# Shaping a nanobody against phosphoglycolate phosphatase

The surface covered by this nanobody combines helices, a short strand and the loops beside them. It belongs to a phosphoglycolate phosphatase from Gammaproteobacteria, and it presents a mixture of nonpolar side chains, charged groups and backbone atoms.

Target sequence: MALKAVFFDLDGTLLDTAPNFVIAMNKMLERKNRPAISSDELHEVVSEGAHAMLKRVFGVDTTLPEFAPLRSEFLDIYLEDLASGTTPYPGIESLITEIKNSKLTWGVVTNKPATYAEPLMTFFNFAVPPKVVICPEHVAERKPAPDALLLACRQSGCEPHEAIYIGDHRRDIECGINAGMPTVAVGYGYIHADDCHTHWNADHTVMEAHEIWPIINNYL

Starting nanobody: QVQLVESGGGSVQAGGSLRLSCVASGDIDNIDFLGWFRQAPGKEREGVAALFLSLGITYYADSVKGRFTVSLDNAKNTVYLQMNSLKPEDTALYYCAAKRILRLGGIASGIENYWGQGTQVTVSA

Co-folded model of the target and the binder:
Amino acid sequence: MALKAVFFDLDGTLLDTAPNFVIAMNKMLERKNRPAISSDELHEVVSEGAHAMLKRVFGVDTTLPEFAPLRSEFLDIYLEDLASGTTPYPGIESLITEIKNSKLTWGVVTNKPATYAEPLMTFFNFAVPPKVVICPEHVAERKPAPDALLLACRQSGCEPHEAIYIGDHRRDIECGINAGMPTVAVGYGYIHADDCHTHWNADHTVMEAHEIWPIINNYL
Amino acid sequence: QVQLVESGGGSVQAGGSLRLSCVASGDIDNIDFLGWFRQAPGKEREGVAALFLSLGITYYADSVKGRFTVSLDNAKNTVYLQMNSLKPEDTALYYCAAKRILRLGGIASGIENYWGQGTQVTVSA
Repeated sequence: MALKAVFFDLDGTLLDTAPNFVIAMNKMLERKNRPAISSDELHEVVSEGAHAMLKRVFGVDTTLPEFAPLRSEFLDIYLEDLASGTTPYPGIESLITEIKNSKLTWGVVTNKPATYAEPLMTFFNFAVPPKVVICPEHVAERKPAPDALLLACRQSGCEPHEAIYIGDHRRDIECGINAGMPTVAVGYGYIHADDCHTHWNADHTVMEAHEIWPIINNYL
Repeated sequence: QVQLVESGGGSVQAGGSLRLSCVASGDIDNIDFLGWFRQAPGKEREGVAALFLSLGITYYADSVKGRFTVSLDNAKNTVYLQMNSLKPEDTALYYCAAKRILRLGGIASGIENYWGQGTQVTVSA
């Protein structure tokens, strides 16, 4: 089977976004006269989203009445500076160049809302722009449901088995399996200390982004 | 099509200032992003500062934050980059960029990128 498309998760896979979440969280902590945190304190939970980060830092979960105001404050601050400390992971820019040179398409499938994902994607210059950026508001069910990957396939003009999904969270591998496509689990992203990407039942596992192209090349 | 023409580059001593201009023309009514990238010799093109127009947000790379200011004059369709406290590391070819997010049914279905020819900024020690 010849591969036609490559899809990436965003946070912890394509882009190292934790620095800007730390910036936003530290502005929030400063307003509340609390000590700043390091990126290490958020590292494990970035891919789980704002609820996990707020729980880690403020001890609030989605069932508490103070959660919604804190989430709104955090995300408003984050919107003011989406990208200043954010970079592609080492090897990602070269990988996109190889994808372009092989005439594959690529895209993003993320649980990050479009409000943040779309502007963020415009701040970077890859060798070729993504064909799609699929966010949770585009589908009925977010990852690990396959909906977003199936939509990405339709928009890219391929069948699920003609695409590969690359992610840094167990839910990403489940999403790819549920969609019926090959999966790559990356070990360099935002992985909880109690978890290991080699245990997610992905078709392939890597520790660095430059290891991904040889895998893709075997599907051509 | 979108056309972008940069000007204002030149040579300055470290600590100096320059102001870059980029005039946008053509099919510009629905541009989502307008801003600046730069490329030093042997390096990848990197984002410097930009406006995401529909949300009214600005972006600055960490290396330039506090020193550079991006602004837009809508009447002249011109984006500016005010560069203060310049360092030798800021030496690069500076490109104006415009980007349009293509949409089908509200879904981002591609990004069109438009580039100027670039203007050289050289900062001597």

Residues are numbered sequentially along each chain, not by an antibody scheme. All structures and outcomes here are model predictions rather than experimental findings. Each step alters the incumbent, the best design so far, and is compared with it.

## Step 1: Tyr59 to Asn, Ser109 to Trp, Ile111 to Val

In the binder's CDR2, Tyr59 rests against the target's Ala83 and Phe123. In CDR3, Ser109 grazes target Lys131, and Ile111 lies lightly against target Met121, Pro129 and Pro130.

The combination is computed to be strongly unfavorable, and the starting design stays. The variant cannot be placed reliably on the target. Losing an aromatic ring, adding a bulky one and shortening an aliphatic side chain could each contribute.

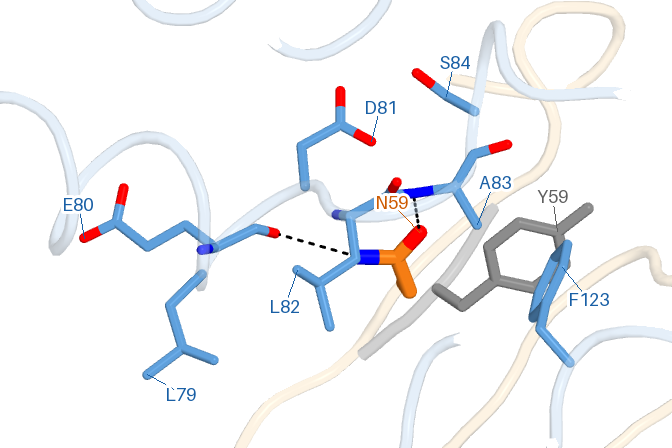
Tyr59 to Asn near target Ala83, Ser84 and Phe123, with the old side chain gray, the new one orange and the target's residues blue. Here and below, any dashes link polar atoms that lie close in one sampled model; the text follows the consensus of the predictions, so the two can differ.

## Step 2: Ala50 to Leu

Ala50, in the binder's CDR2, makes marginal contact with target Phe123.

Leucine is predicted to impair binding severely and is not kept. No dependable pose emerges. Several binder side chains already surround Phe123, so there may be room for a methyl group but not for three more carbons.

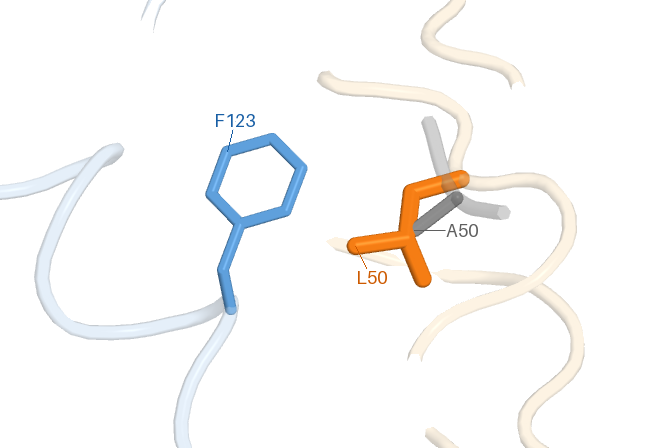
Ala50 to Leu beside target Phe123.

## Step 3: Ile111 to Arg

This change replaces the CDR3 isoleucine that brushes the target's Met121, Pro129 and Pro130.

It is computed to be highly unfavorable and is dropped, with the binder's placement left uncertain. Methionine and proline side chains offer nothing to compensate a positive charge, which plausibly makes arginine a poor fit.

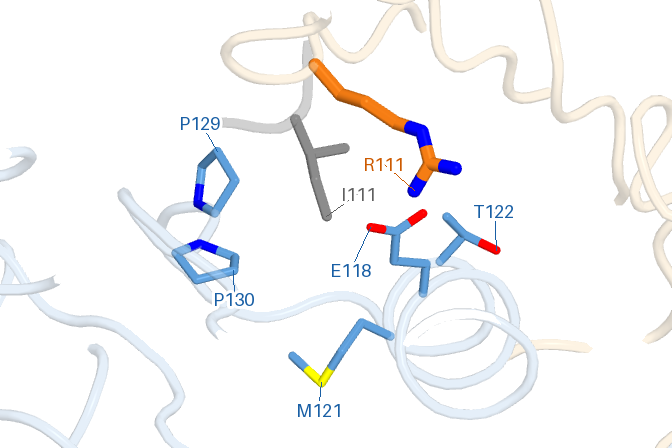
Ile111 to Arg, laid onto the earlier design's pose, near target Met121, Pro129 and Pro130.

## Step 4: Ile111 to Val

The binder's Ile111, with its light contacts to target Met121 and the two prolines, now loses a single carbon.

Even this is predicted to impair binding greatly, so isoleucine remains. The complex has no well-defined arrangement. Together with step 3, this suggests that the position needs both nonpolar character and sufficient reach. The valine alone could also account for step 1.

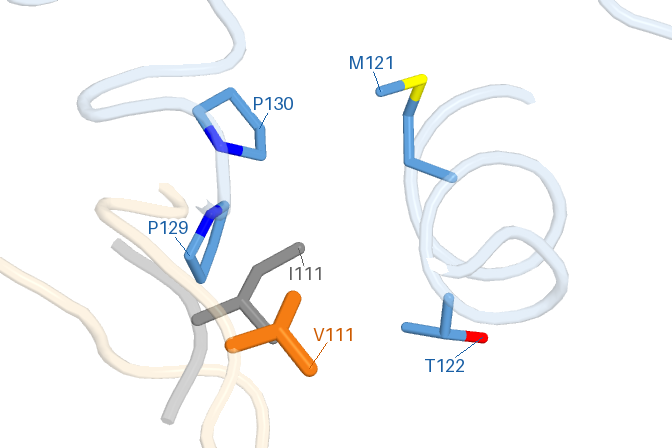
Ile111 to Val near target Met121, Pro129 and Pro130.

## Step 5: Phe52 to Asp

The ring of Phe52, in the binder's CDR2, lies against Pro119 and Thr122 on a target helix.

Aspartate is computed to be very unfavorable and is discarded. No reliable pose is found. The likely cost is twofold: a broad nonpolar contact disappears, and a carboxylate that prefers water takes its place.

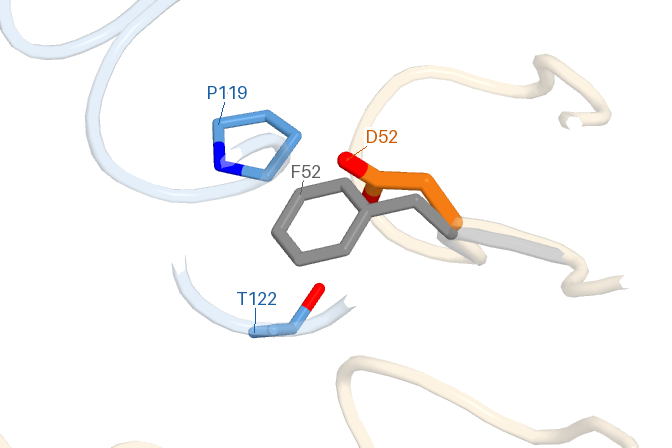
Phe52 to Asp, laid onto the earlier design's pose, beside target Pro119 and Thr122.

## Step 6: Asp29 to Phe, Ile57 to Arg, Ile107 to Gly

The binder's Asp29, in CDR1, has no consistent target contact. Ile57 in CDR2 meets target Leu79, and Ile107 in CDR3 meets target His138 and Leu151.

Together the changes are predicted to impair binding sharply, and the starting design is still the incumbent. The variant's position on the target is unresolved. Removing two hydrophobic contacts is a reasonable explanation, although no single change can be blamed.

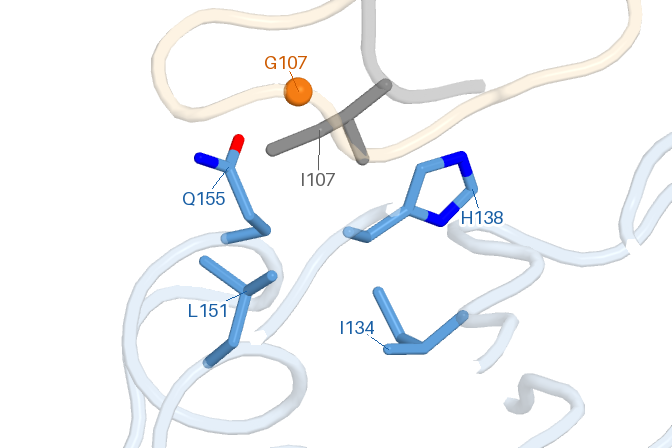
Ile107 to Gly near target Ile134, His138, Leu151 and Gln155.

## Step 7: Leu104 to Ile

Leu104, in the binder's CDR3, only just reaches target Gln155.

The change is predicted to improve binding, and the Ile104 design becomes the incumbent. Isoleucine touches Gln155 just as lightly, while elsewhere the binder's Phe52 gains contact with target Phe123. The local contacts do not explain the gain. Branching nearer the backbone might subtly alter how the loop sits.

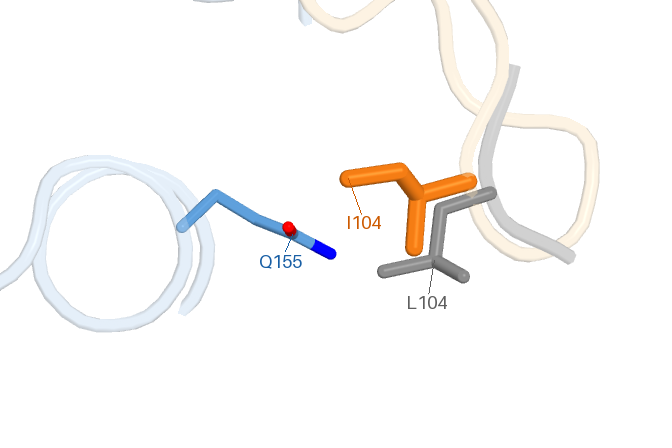
Leu104 to Ile beside target Gln155.

## Step 8: Ser109 to Phe

In the incumbent, CDR3's Ser109 skims the target's Lys131, Val132 and Gln155.

Phenylalanine is computed to be markedly unfavorable, so serine stays. The new ring does settle against Lys131 and Gln155, and binder Ile101 gains contact with target Glu118, but binder Phe52 loses Phe123. The ring may be accommodated only by shifting the binder. More local contact need not make a better interface.

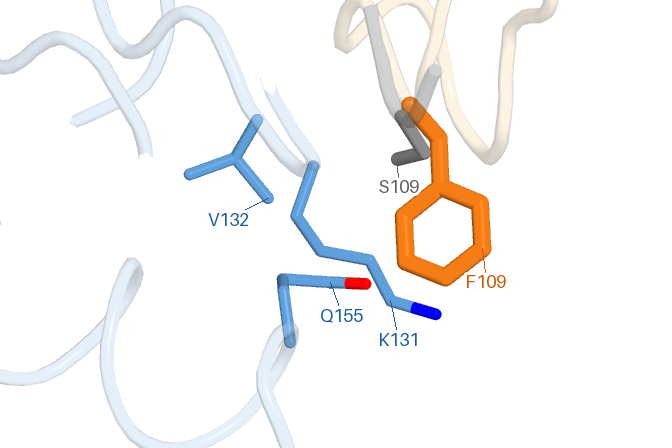
Ser109 to Phe near target Lys131, Val132 and Gln155.

## Step 9: Phe33 to Tyr, Gly110 to Leu, Ile111 to Leu

The binder's Phe33, in CDR1, sits against target Thr122 and Phe123. In CDR3, Gly110 forms a backbone-to-backbone hydrogen bond with target Lys131, and Ile111 now leans on target Met121 and Pro130.

This set is predicted to improve binding substantially, and all three changes join Ile104 in the new incumbent. Tyr33 keeps the same partners. Leu110 gives up the hydrogen bond and only brushes Pro130 and Lys131, while Leu111 rests on Pro129.

Elsewhere, binder Ala50 closes in on target Phe123, and binder Ile107 adds target Val132 and Ile134 to its contacts. CDR3 appears to sit more snugly along the target strand, though this step cannot divide the credit among the changes.

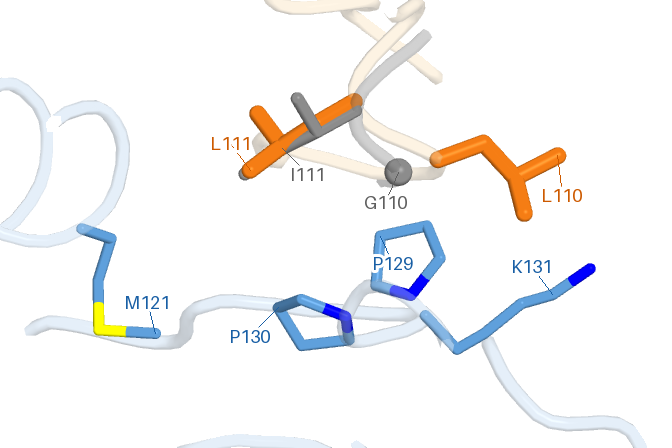
Gly110 to Leu and Ile111 to Leu near target Met121, Pro129, Pro130 and Lys131.

## Step 10: Ile57 to Arg, Ile101 to Trp, Leu111 to Ile

Each of these binder residues has one main target partner: Leu79 for Ile57, Thr122 for Ile101 in CDR3, and Pro129 for Leu111.

The trio is computed to be deeply unfavorable and is set aside. No trustworthy pose results. Arginine may suit Leu79 poorly, and tryptophan may crowd Thr122, but neither change is tested alone.

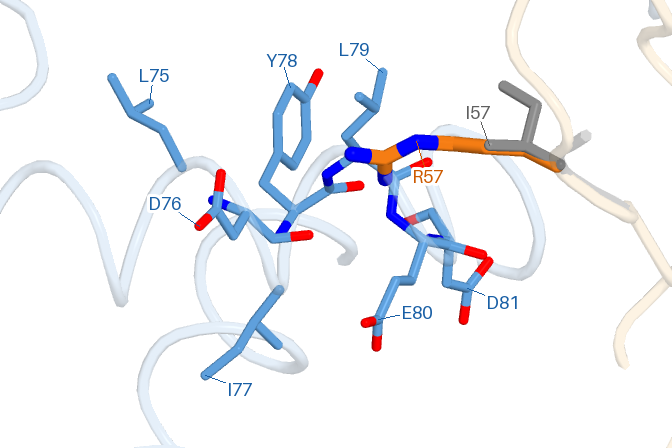
Ile57 to Arg, laid onto the earlier design's pose, beside the target stretch from Leu75 to Asp81, including Leu79.

## Step 11: Leu110 to Gly

The binder's Leu110 has only glancing contact with target Pro130 and Lys131. This change restores the starting residue.

The reversal is predicted to impair binding heavily, and leucine is retained. Glycine grazes the same two residues without recovering its earlier hydrogen bond. Binder Ala108 gains contact with target Val133, but Ile107 loses target Val132, and Ser109 loses a hydrogen bond to the backbone of target Lys131.

Leu110 therefore matters in this design despite its sparse contacts. It probably helps hold the loop in shape, whereas glycine allows the backbone more freedom.

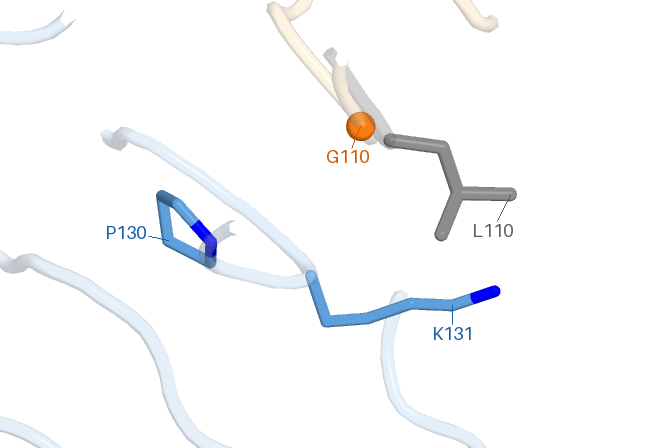
Leu110 to Gly beside target Pro130 and Lys131.

## Step 12: Ile107 to Leu

The binder's Ile107 nestles among the target's Val132, Ile134, His138, Leu151 and Gln155.

Its isomer is computed to be unfavorable by a wide margin and is not adopted. Leucine keeps His138, Leu151 and Gln155 but loses the strand residues Val132 and Ile134. With size and hydrophobicity nearly unchanged, shape is the likely cause: isoleucine's branch close to the backbone seems to fill the strand side of this site.

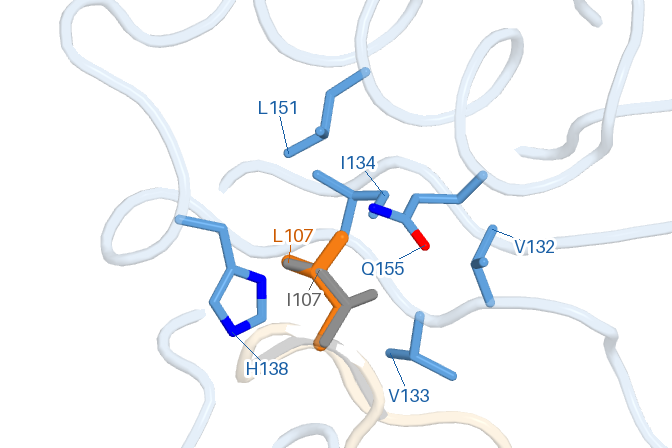
Ile107 to Leu among target Val132, Ile134, His138, Leu151 and Gln155.

## Step 13: Ile101 to Asp, Ser109 to Val, Leu110 to Val

Within CDR3, Ile101 contacts target Thr122, Ser109 hydrogen-bonds to the backbone of target Lys131, and Leu110 skirts target Pro130 and Lys131.

These changes are predicted to impair binding drastically, leaving the incumbent in place. The variant lacks a settled pose. Valine has no hydroxyl to offer at 109, and Asp101 might be repelled by target Glu118, but their effects cannot be separated from that of Val110.

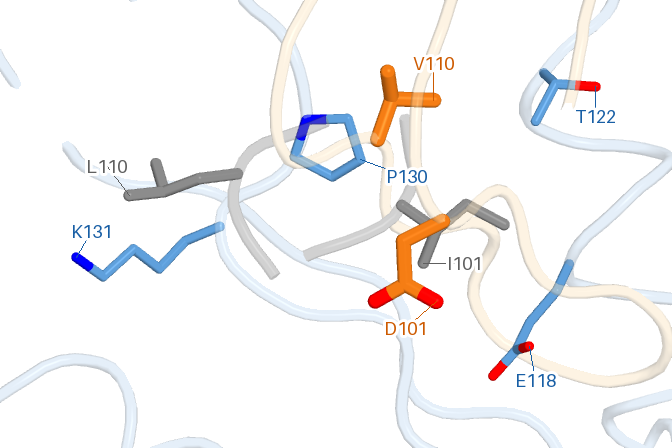
Leu110 to Val and Ile101 to Asp, laid onto the earlier design's pose, near target Glu118, Thr122, Pro130 and Lys131.

## Step 14: Leu110 to Arg

A long, charged side chain replaces the binder leucine at the edge of target Pro130 and Lys131.

The result is computed to be strongly unfavorable, and Leu110 stays. The binder cannot be positioned with confidence. Repulsion from Lys131 is possible. Since glycine also fares poorly, the broader inference is that the loop benefits from a nonpolar side chain of leucine's size.

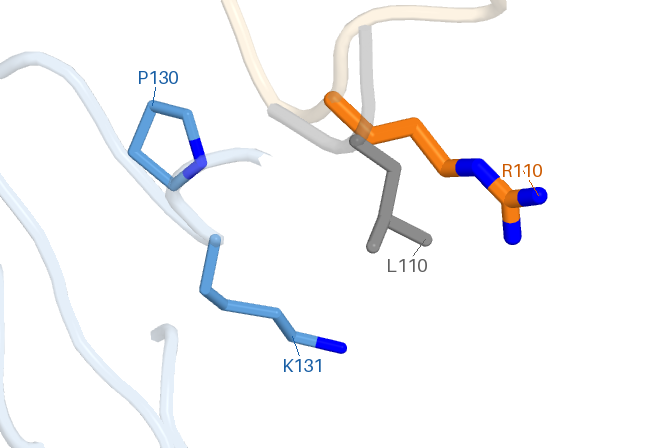
Leu110 to Arg, laid onto the earlier design's pose, beside target Pro130 and Lys131.

## Step 15: Ile57 to Met, Ala108 to Tyr, Leu111 to Ile

Binder Ile57 touches target Leu79, and Leu111 touches target Pro129. Ala108, in CDR3, sits against target Glu118 and shares a backbone hydrogen bond with target Val133.

A large impairment of binding is predicted, and none of the changes is kept. No clear pose is obtained. Tyrosine could push the paired backbones apart, although the other two changes may also contribute.

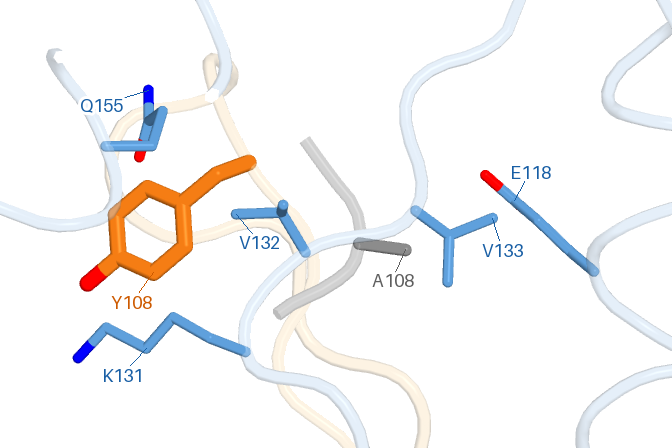
Ala108 to Tyr, laid onto the earlier design's pose, near target Glu118, Val132 and Val133.

## Step 16: Ile101 to Arg, Ser109 to Trp, Leu110 to Trp

These CDR3 changes replace Ile101 at target Thr122, Ser109 with its hydrogen bond to target Lys131, and Leu110 alongside target Pro130 and Lys131.

The set is computed to be severely unfavorable and is rejected. The complex has no dependable geometry. Two adjacent tryptophans may overcrowd the loop, consistent with step 8, though Arg101 could share responsibility.

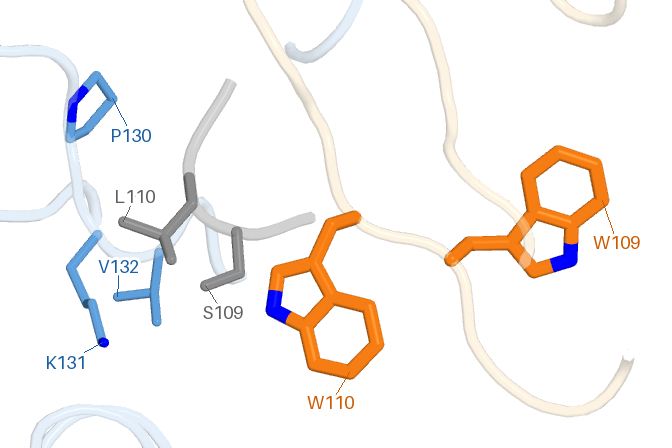
Leu110 to Trp and Ser109 to Trp, laid onto the earlier design's pose, near target Pro130, Lys131 and Val132.

## The resulting design

The best design overall comes from step 9 and carries Phe33 to Tyr, Leu104 to Ile, Gly110 to Leu and Ile111 to Leu. It is computed to be far more favorable than the start, with a confidently predicted interface.

Final nanobody: QVQLVESGGGSVQAGGSLRLSCVASGDIDNIDYLGWFRQAPGKEREGVAALFLSLGITYYADSVKGRFTVSLDNAKNTVYLQMNSLKPEDTALYYCAAKRILRIGGIASLLENYWGQGTQVTVSA

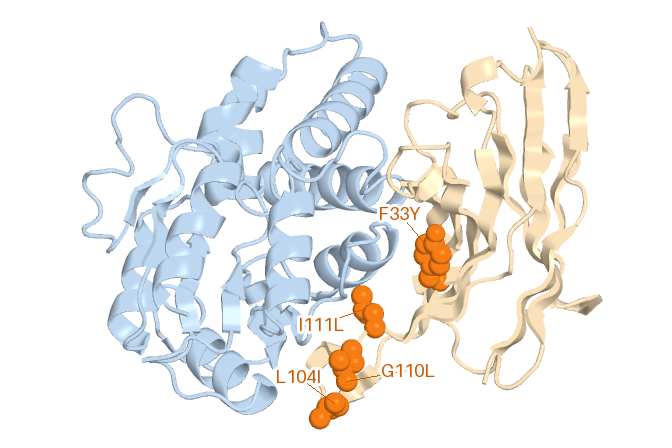
The whole final complex, with the target pale blue, the binder pale orange and the side chains that differ from the start shown as orange spheres.

## What this target wants from a binder

The predictions favor a nonpolar cover over target Pro119, Thr122 and Phe123, supplied by the binder's aromatic Tyr33, Phe52 and Tyr59, its small Ala50 and its aliphatic Ile101. Binder Ile57 extends the cover to target Leu79.

Along the target strand, they favor a precisely shaped CDR3. Ile107 fits between Val132, Ile134 and Leu151, while the small Ala108 and Ser109 hydrogen-bond to the backbone of Val133 and Lys131. Leu110 appears to support the loop, Leu111 rests on Pro129, and isoleucine is preferred to leucine at 104.

Other modelled contacts persist without being tested. Binder Lys65 and Arg103 form salt bridges with target Asp81 and Glu118, respectively. Binder Lys99 bonds to the backbone of target Thr122 and Phe124, and Asp62 pairs its backbone with that of target Ser84. Framework residues Phe37 and Trp115 meet target Asn125.

The predictions argue against added bulk at binder positions 50 and 109, aspartate at 52, arginine at 110 or 111, and shrinking 110 to glycine or 111 to valine. Even replacing isoleucine with leucine at 107 is computed to be costly, so side-chain shape deserves as much attention here as hydrophobicity.